# Edits to a minibinder against a Dinghuibacter polyhydroxyalkanoic acid system protein

The binder covered a largely nonpolar surface of the polyhydroxyalkanoic acid system protein from Dinghuibacter, where a proline-valine loop and a loop bearing two phenylalanines lay beside helical segments. Nothing was measured in a laboratory: all structures and outcomes were computed predictions.

Target sequence: MCDFTFPMTTSPESLVEKMSKSISGIGGTLTGDAKAGQFQISTPVGKITGSYQLADQNLQIHIEEKPFFLSCGQIEGQLKKALEGA

Starting binder sequence: QNSSSSSSRRRALLIILLIDVRKTVRKLRRAIRRNPKGASREIRRKYRKAKAVLAELKRLLRRAEQ

Co-folded model of the target and the binder:
């Protein structure tokens, strides 16, 4: 399990749309709205599931399931890169 | 050509997964070598699984280059 908090740099709707596009591009799904939701990513080597909340000008991400061989640090790095990229 | 970003993102994901799994394999192998009689069945099972995952990622990357 992993927990991350990122400051919001854009509107909640734009951020969720960006997250949805990024997740879809790697074979996952995101369900929810600009306040909260869940996501599931099916990789060739395992499934990553989690939830998000947008509150108090922050994006909170909670990883519920991940393969044991994927580290929280690696997942955090990918999320940070995705949130900063266009 | 560049509009095929979905394929590029998938290859990048496979490379990232490969790097992280290699680190996990090394960590588990080191743990077993430090205490071969005391390493649990769970640690050995994780090691075998991680090695299998590494092999599959290498295979998928080779296919992605075709």

The 66-residue binder used two helices. On helix 1, L13 met target I26, I16 met target Q78, and L17 lay against target V45 and L70. Binder D20 contacted target L70 and Q74, while binder V21 and T24 rested on target F69, with T24 hydrogen bonding to its backbone. On helix 2, K46 and K49 met target F68, V53 met target V45 and F69, L57 met target V45, and L60 met target P44.

Each variant was made from, and compared with, the best design at that point, called the parent. All edits were to the binder.

(1) Upon K46A in helix 2, the complex was predicted to form less readily. The lysine had rested against target F68, and the variant could not be placed on the target with confidence. Alanine probably lacked the reach to cover that ring. The parent was kept.

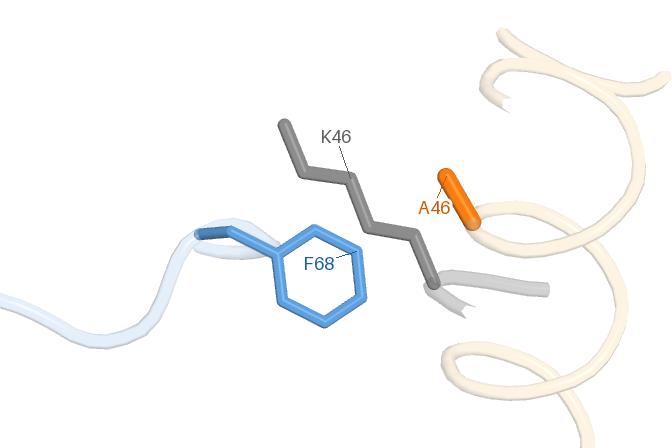
K46A beside target F68, with the old side chain in gray, the new one in orange and the target residue in blue. The close-ups each come from a single predicted structure, whose polar contacts are dashed; the text goes by what most predictions agree on, which may be fewer bonds.

(2) R9S and L17Y in helix 1 reduced predicted target engagement. Binder R9 had only grazed target K21 and G25, whereas binder L17 had sat against target V45 and L70. No reliable arrangement emerged. Tyrosine may have crowded that nonpolar site, although the two edits were not separated. Neither was retained.

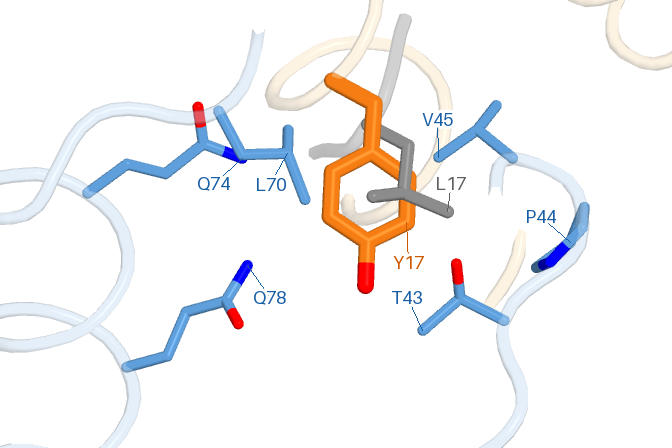
L17Y with target T43, P44, V45, L70, Q74 and Q78.

(3) The I16N and L60M variant was predicted to bind about as well as the parent. On helix 1, asparagine kept the contact with target Q78 and added a hydrogen bond to it. On helix 2, methionine took over leucine's contact with target P44. The extra bond brought no evident net gain, and the parent stayed.

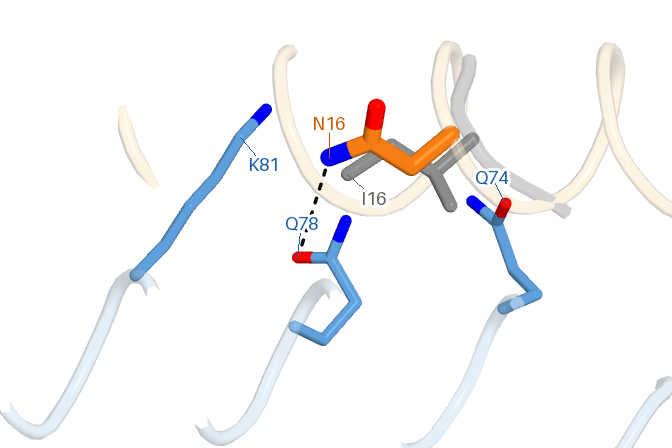
I16N with target Q74, Q78 and K81.

(4) V53F in helix 2 made predicted binding much weaker. Valine had fitted against target V45 and F69, and the variant had no dependable placement. A phenyl ring was probably too large for the space between these two loops. The edit was dropped.

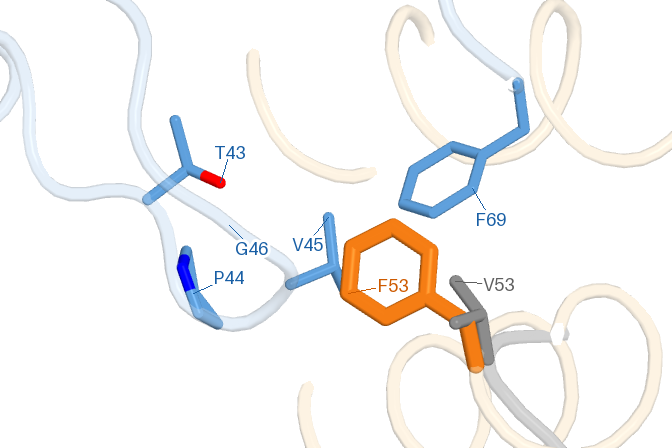
V53F laid onto the parent's pose, with target T43, P44, V45, G46 and F69.

(5) With R9A in helix 1, the modelled complex formed about as readily as before. Arginine had brushed target K21 and G25, and alanine brushed target G25 and I26, while binder L17 gained contact with target T43. The arginine appeared to contribute little. The parent was unchanged.

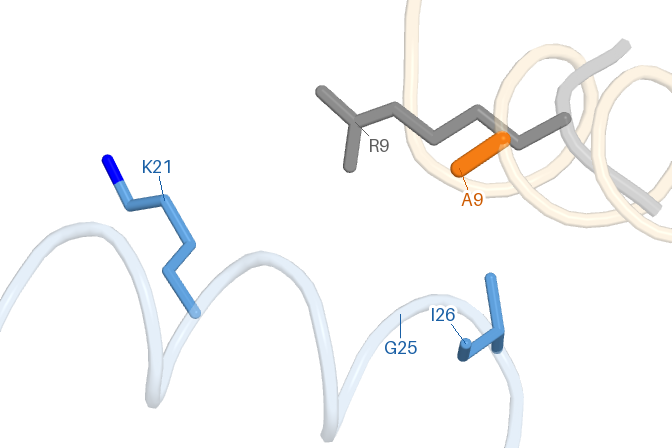
R9A with target K21, G25 and I26.

(6) R10W and L13W in helix 1, with K46L in helix 2, greatly reduced computed engagement. Binder R10 had lacked a steady partner, but L13 had met target I26 and K46 had met target F68. The variant's position was uncertain. Two bulky tryptophans, the loss of lysine, or both could have been responsible, and all three edits were discarded.

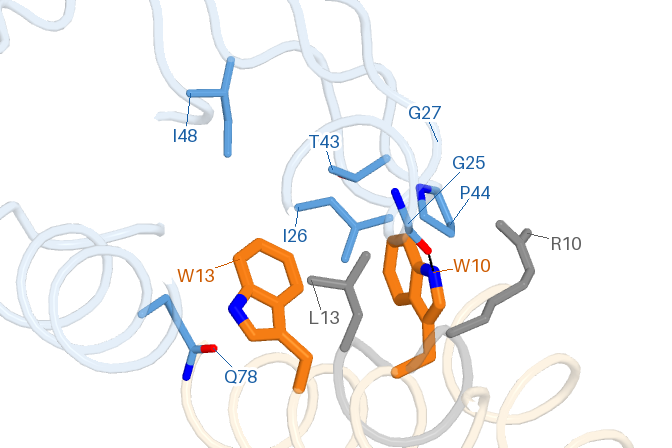
L13W and R10W with target residues including I26, T43, P44 and Q78.

(7) The L60V variant was a better predicted binder than the parent. The shorter helix 2 side chain still met target P44. On helix 1, R10, L14 and L17 gained contacts with target I26, P44 and T43, respectively. Binder T24 lost its hydrogen bond to the target F69 backbone, and binder K46 drew away from target F68. Valine may have let the helices settle differently around the proline loop. This variant became the parent.

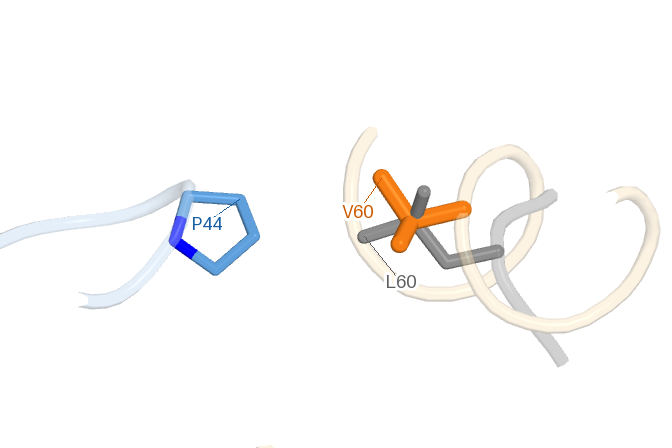
L60V beside target P44.

(8) R9L and A12S in helix 1 made expected binding much weaker. In this parent, R9 had lain against target G25, while binder A12 had no steady partner. No trustworthy complex was obtained, and the old contacts did not explain so large a loss. The pair was not adopted.

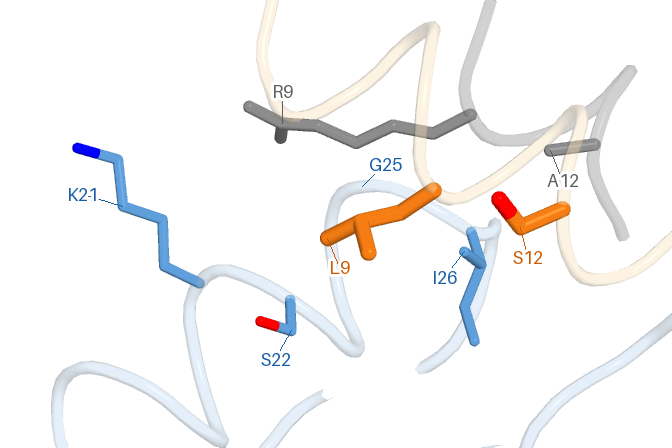
R9L and A12S with target K21, S22, G25 and I26.

(9) Upon L13I and D20N in helix 1 and L57S in helix 2, the complex was predicted to form far less readily. The original residues had contacted target I26, Q74 and V45, respectively, and the variant lacked a well-defined position. Shape, charge and nonpolar surface had changed together, so no single edit could be blamed. The parent was kept.

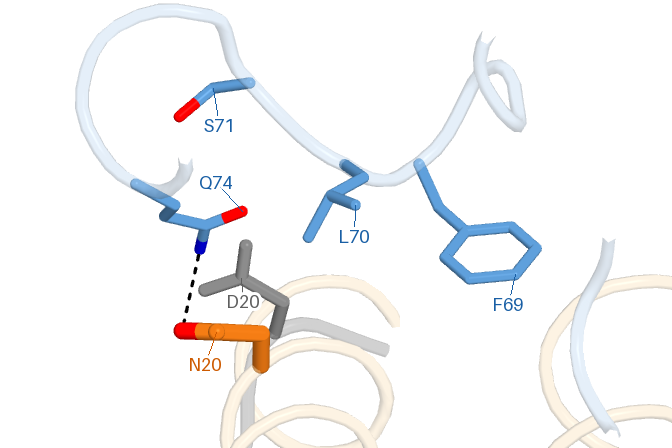
D20N with target F69, L70, S71 and Q74.

(10) V21A in helix 1 and K46R in helix 2 improved predicted engagement. Alanine preserved the contact with target F69, and arginine lay against target F68, which lysine had scarcely reached. Binder T24 regained its hydrogen bond to the target F69 backbone. Less bulk at one ring and more reach at the other may both have helped. Both edits were carried forward.

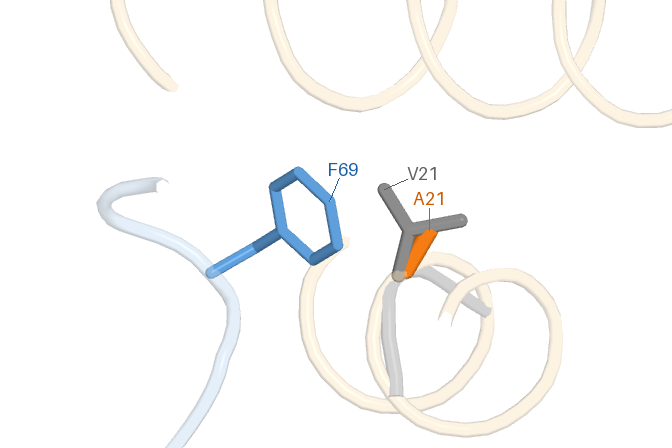
V21A beside target F69.

(11) The variant with D20E and A21M in helix 1 was predicted to be a far worse binder. The aspartate had nestled against target F69, L70 and Q74, hydrogen bonding to Q74 and the S71 backbone, while the alanine had touched target F69. The variant could not be reliably placed. Longer side chains plausibly disrupted this close fit, and neither was kept.

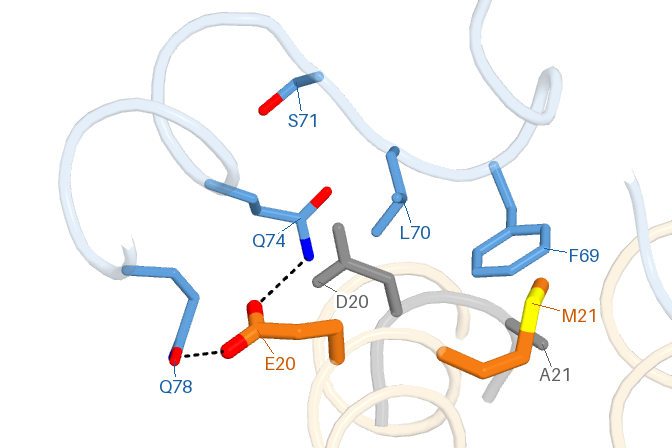
D20E and A21M with target F69, L70, S71, Q74 and Q78.

(12) S6I and L14M in helix 1 left predicted binding about the same. Binder position 6 still only skimmed target G25, and methionine met target P44 as leucine had. Binder R10 gained hydrogen bonds to the backbone of target I26 and S42, but binder T24 lost its bond to target F69, possibly offsetting them. The parent stayed.

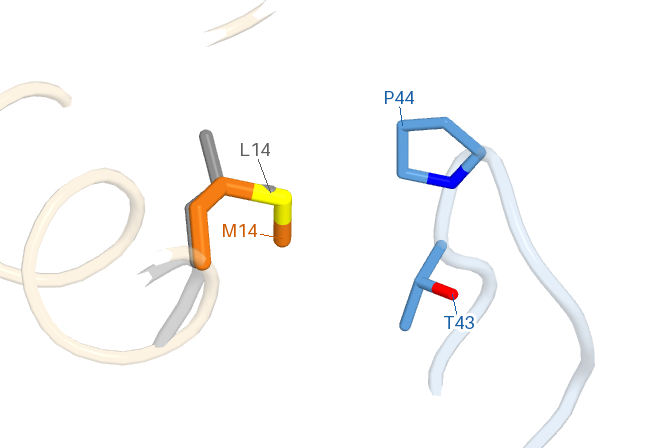
L14M with target T43 and P44.

(13) Upon R9L and I16A in helix 1 and V53S in helix 2, the modelled complex formed far more readily. Binder position 9 switched from target G25 to target K81 and A82, whose aliphatic portions suit leucine. Alanine retained contact with target Q74 and Q78, and serine with target V45 and F69. Binder S6, L17 and T24 gained contacts with target G25, V45 and F68, respectively. Binder L13 left target I26, and target F69 lost its contact with binder L17 and its hydrogen bond to binder T24. Since R9L had also appeared in variant 8, its value may have depended on its neighbours, with smaller side chains here allowing the binder to reseat. All three edits entered the parent.

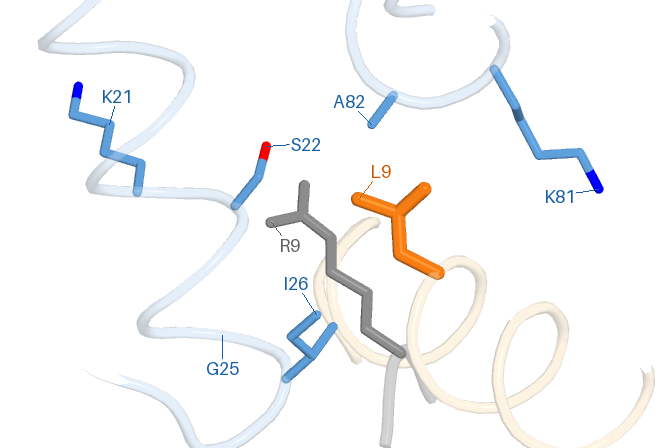
R9L with target K21, S22, G25, I26, K81 and A82.

(14) R10K and A31I in helix 1 gave computed engagement comparable to the parent's. Lysine met target I26 as arginine had, probably through a similar aliphatic stem. Binder position 31 had no steady target contact in either form. Neither edit was carried forward.

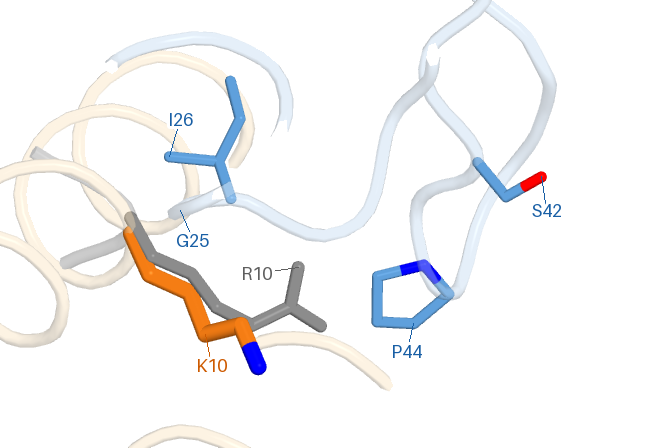
R10K with target G25, I26, S42 and P44.

(15) The variant with L14T and A21N in helix 1 and K49E in helix 2 was a much poorer predicted binder. The replaced residues had covered target P44, F69 and F68, respectively, and no convincing arrangement remained. The new polar or acidic groups were probably ill suited to these nonpolar rings, although their separate effects were unknown. The parent was retained.

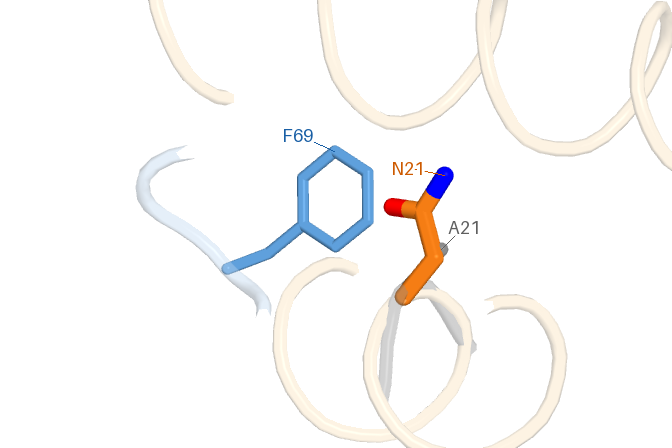
A21N laid onto the parent's pose, beside target F69.

(16) L9F and A16N in helix 1 made modelled binding much weaker. Phenylalanine met target S22 and I26 instead of K81 and A82, and asparagine kept target Q74 but lost Q78. Asparagine had been tolerated here in variant 3, so the loss may have reflected the redirected ring or a tighter fit in this parent. Both edits were dropped.

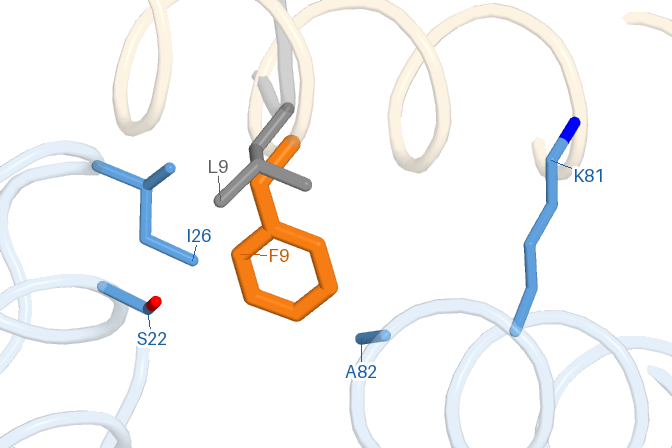
L9F with target S22, I26, K81 and A82.

(17) After S8K in helix 1, the complex was predicted to form about as readily as before. Neither side chain made a steady target contact, consistent with a position outside the interface. The parent was unchanged.

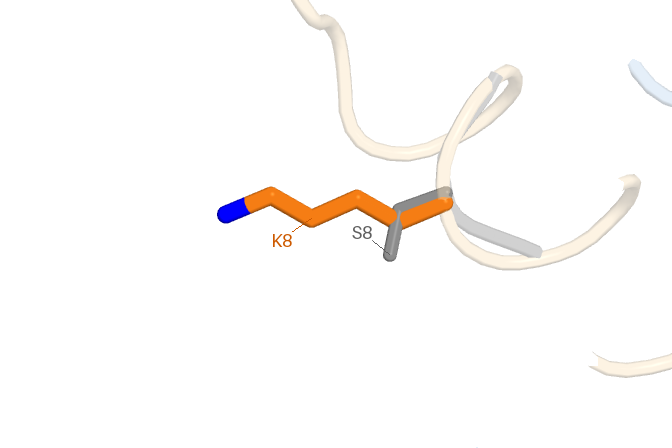
S8K, with no target residue close enough to be drawn.

(18) A16Y in helix 1 sharply reduced predicted engagement. Alanine had touched target Q74 and Q78, whereas tyrosine contacted only Q78, forming a hydrogen bond to it. Binder L9 also lost target A82. The large ring probably held the binder away from this target helix, outweighing the new bond. The edit was discarded.

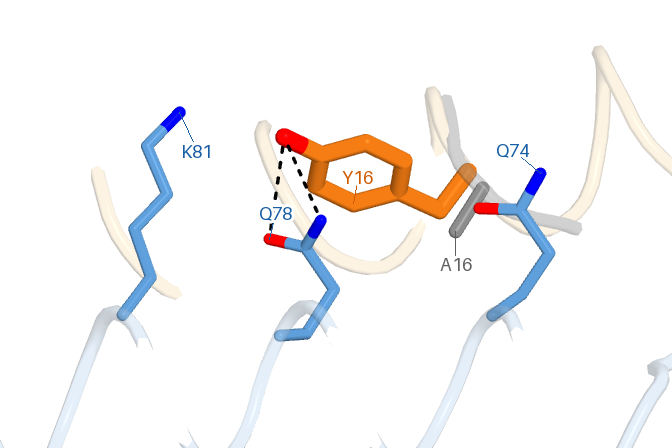
A16Y with target Q74, Q78 and K81.

(19) The variant with L17I and A21W in helix 1 was expected to bind far worse than the parent. Leucine had spanned target T43, V45 and L70, and alanine had met target F69. The variant's placement was unresolved. Tryptophan may have collided with the phenylalanine loop, although isoleucine's different branching could also have contributed. Neither edit was kept.

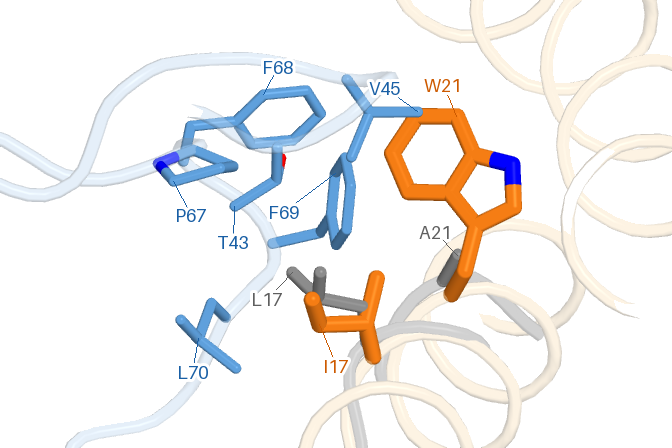
L17I and A21W laid onto the parent's pose, with target T43, V45, P67, F68, F69 and L70.

The best design overall was variant 13, which carried R9L, I16A, V21A, K46R, V53S and L60V. It was predicted to bind far better than the starting design, and its interface was modelled with confidence.

Final binder sequence: QNSSSSSSLRRALLIALLIDARKTVRKLRRAIRRNPKGASREIRRRYRKAKASLAELKRVLRRAEQ

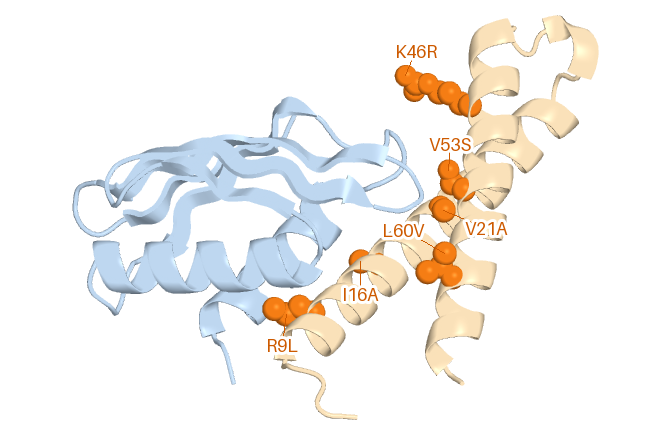
The final complex, with the target in pale blue, the binder in pale orange and side chains that differ from the start as orange spheres.

On helix 1, the predictions favored leucine at position 17 against target T43, V45 and L70, and aspartate at position 20, hydrogen bonded to target S71 and Q74. Every variant that replaced either fared worse, though always with other edits present. The favored design also had alanine at binder positions 16 and 21, close against the target's glutamines and F69, and leucine at position 9 reaching target K81 and A82. Binder position 10 accepted arginine or lysine against target I26, and position 14 accepted leucine or methionine against target P44.

On helix 2, the predictions favored long, basic side chains at positions 46 and 49 over target F68, a small residue at 53 and leucine at 57 beside target V45, and valine at 60 against target P44. Only L60V was isolated as a gain, so the other improvements belonged to combinations. The clearest things to avoid were aromatic bulk at binder positions 16 and 53 and truncation at 46, with less direct evidence against large residues at 21. Overall, the predictions favored a close fit of compact side chains, and added hydrogen bonds alone did not ensure an improvement.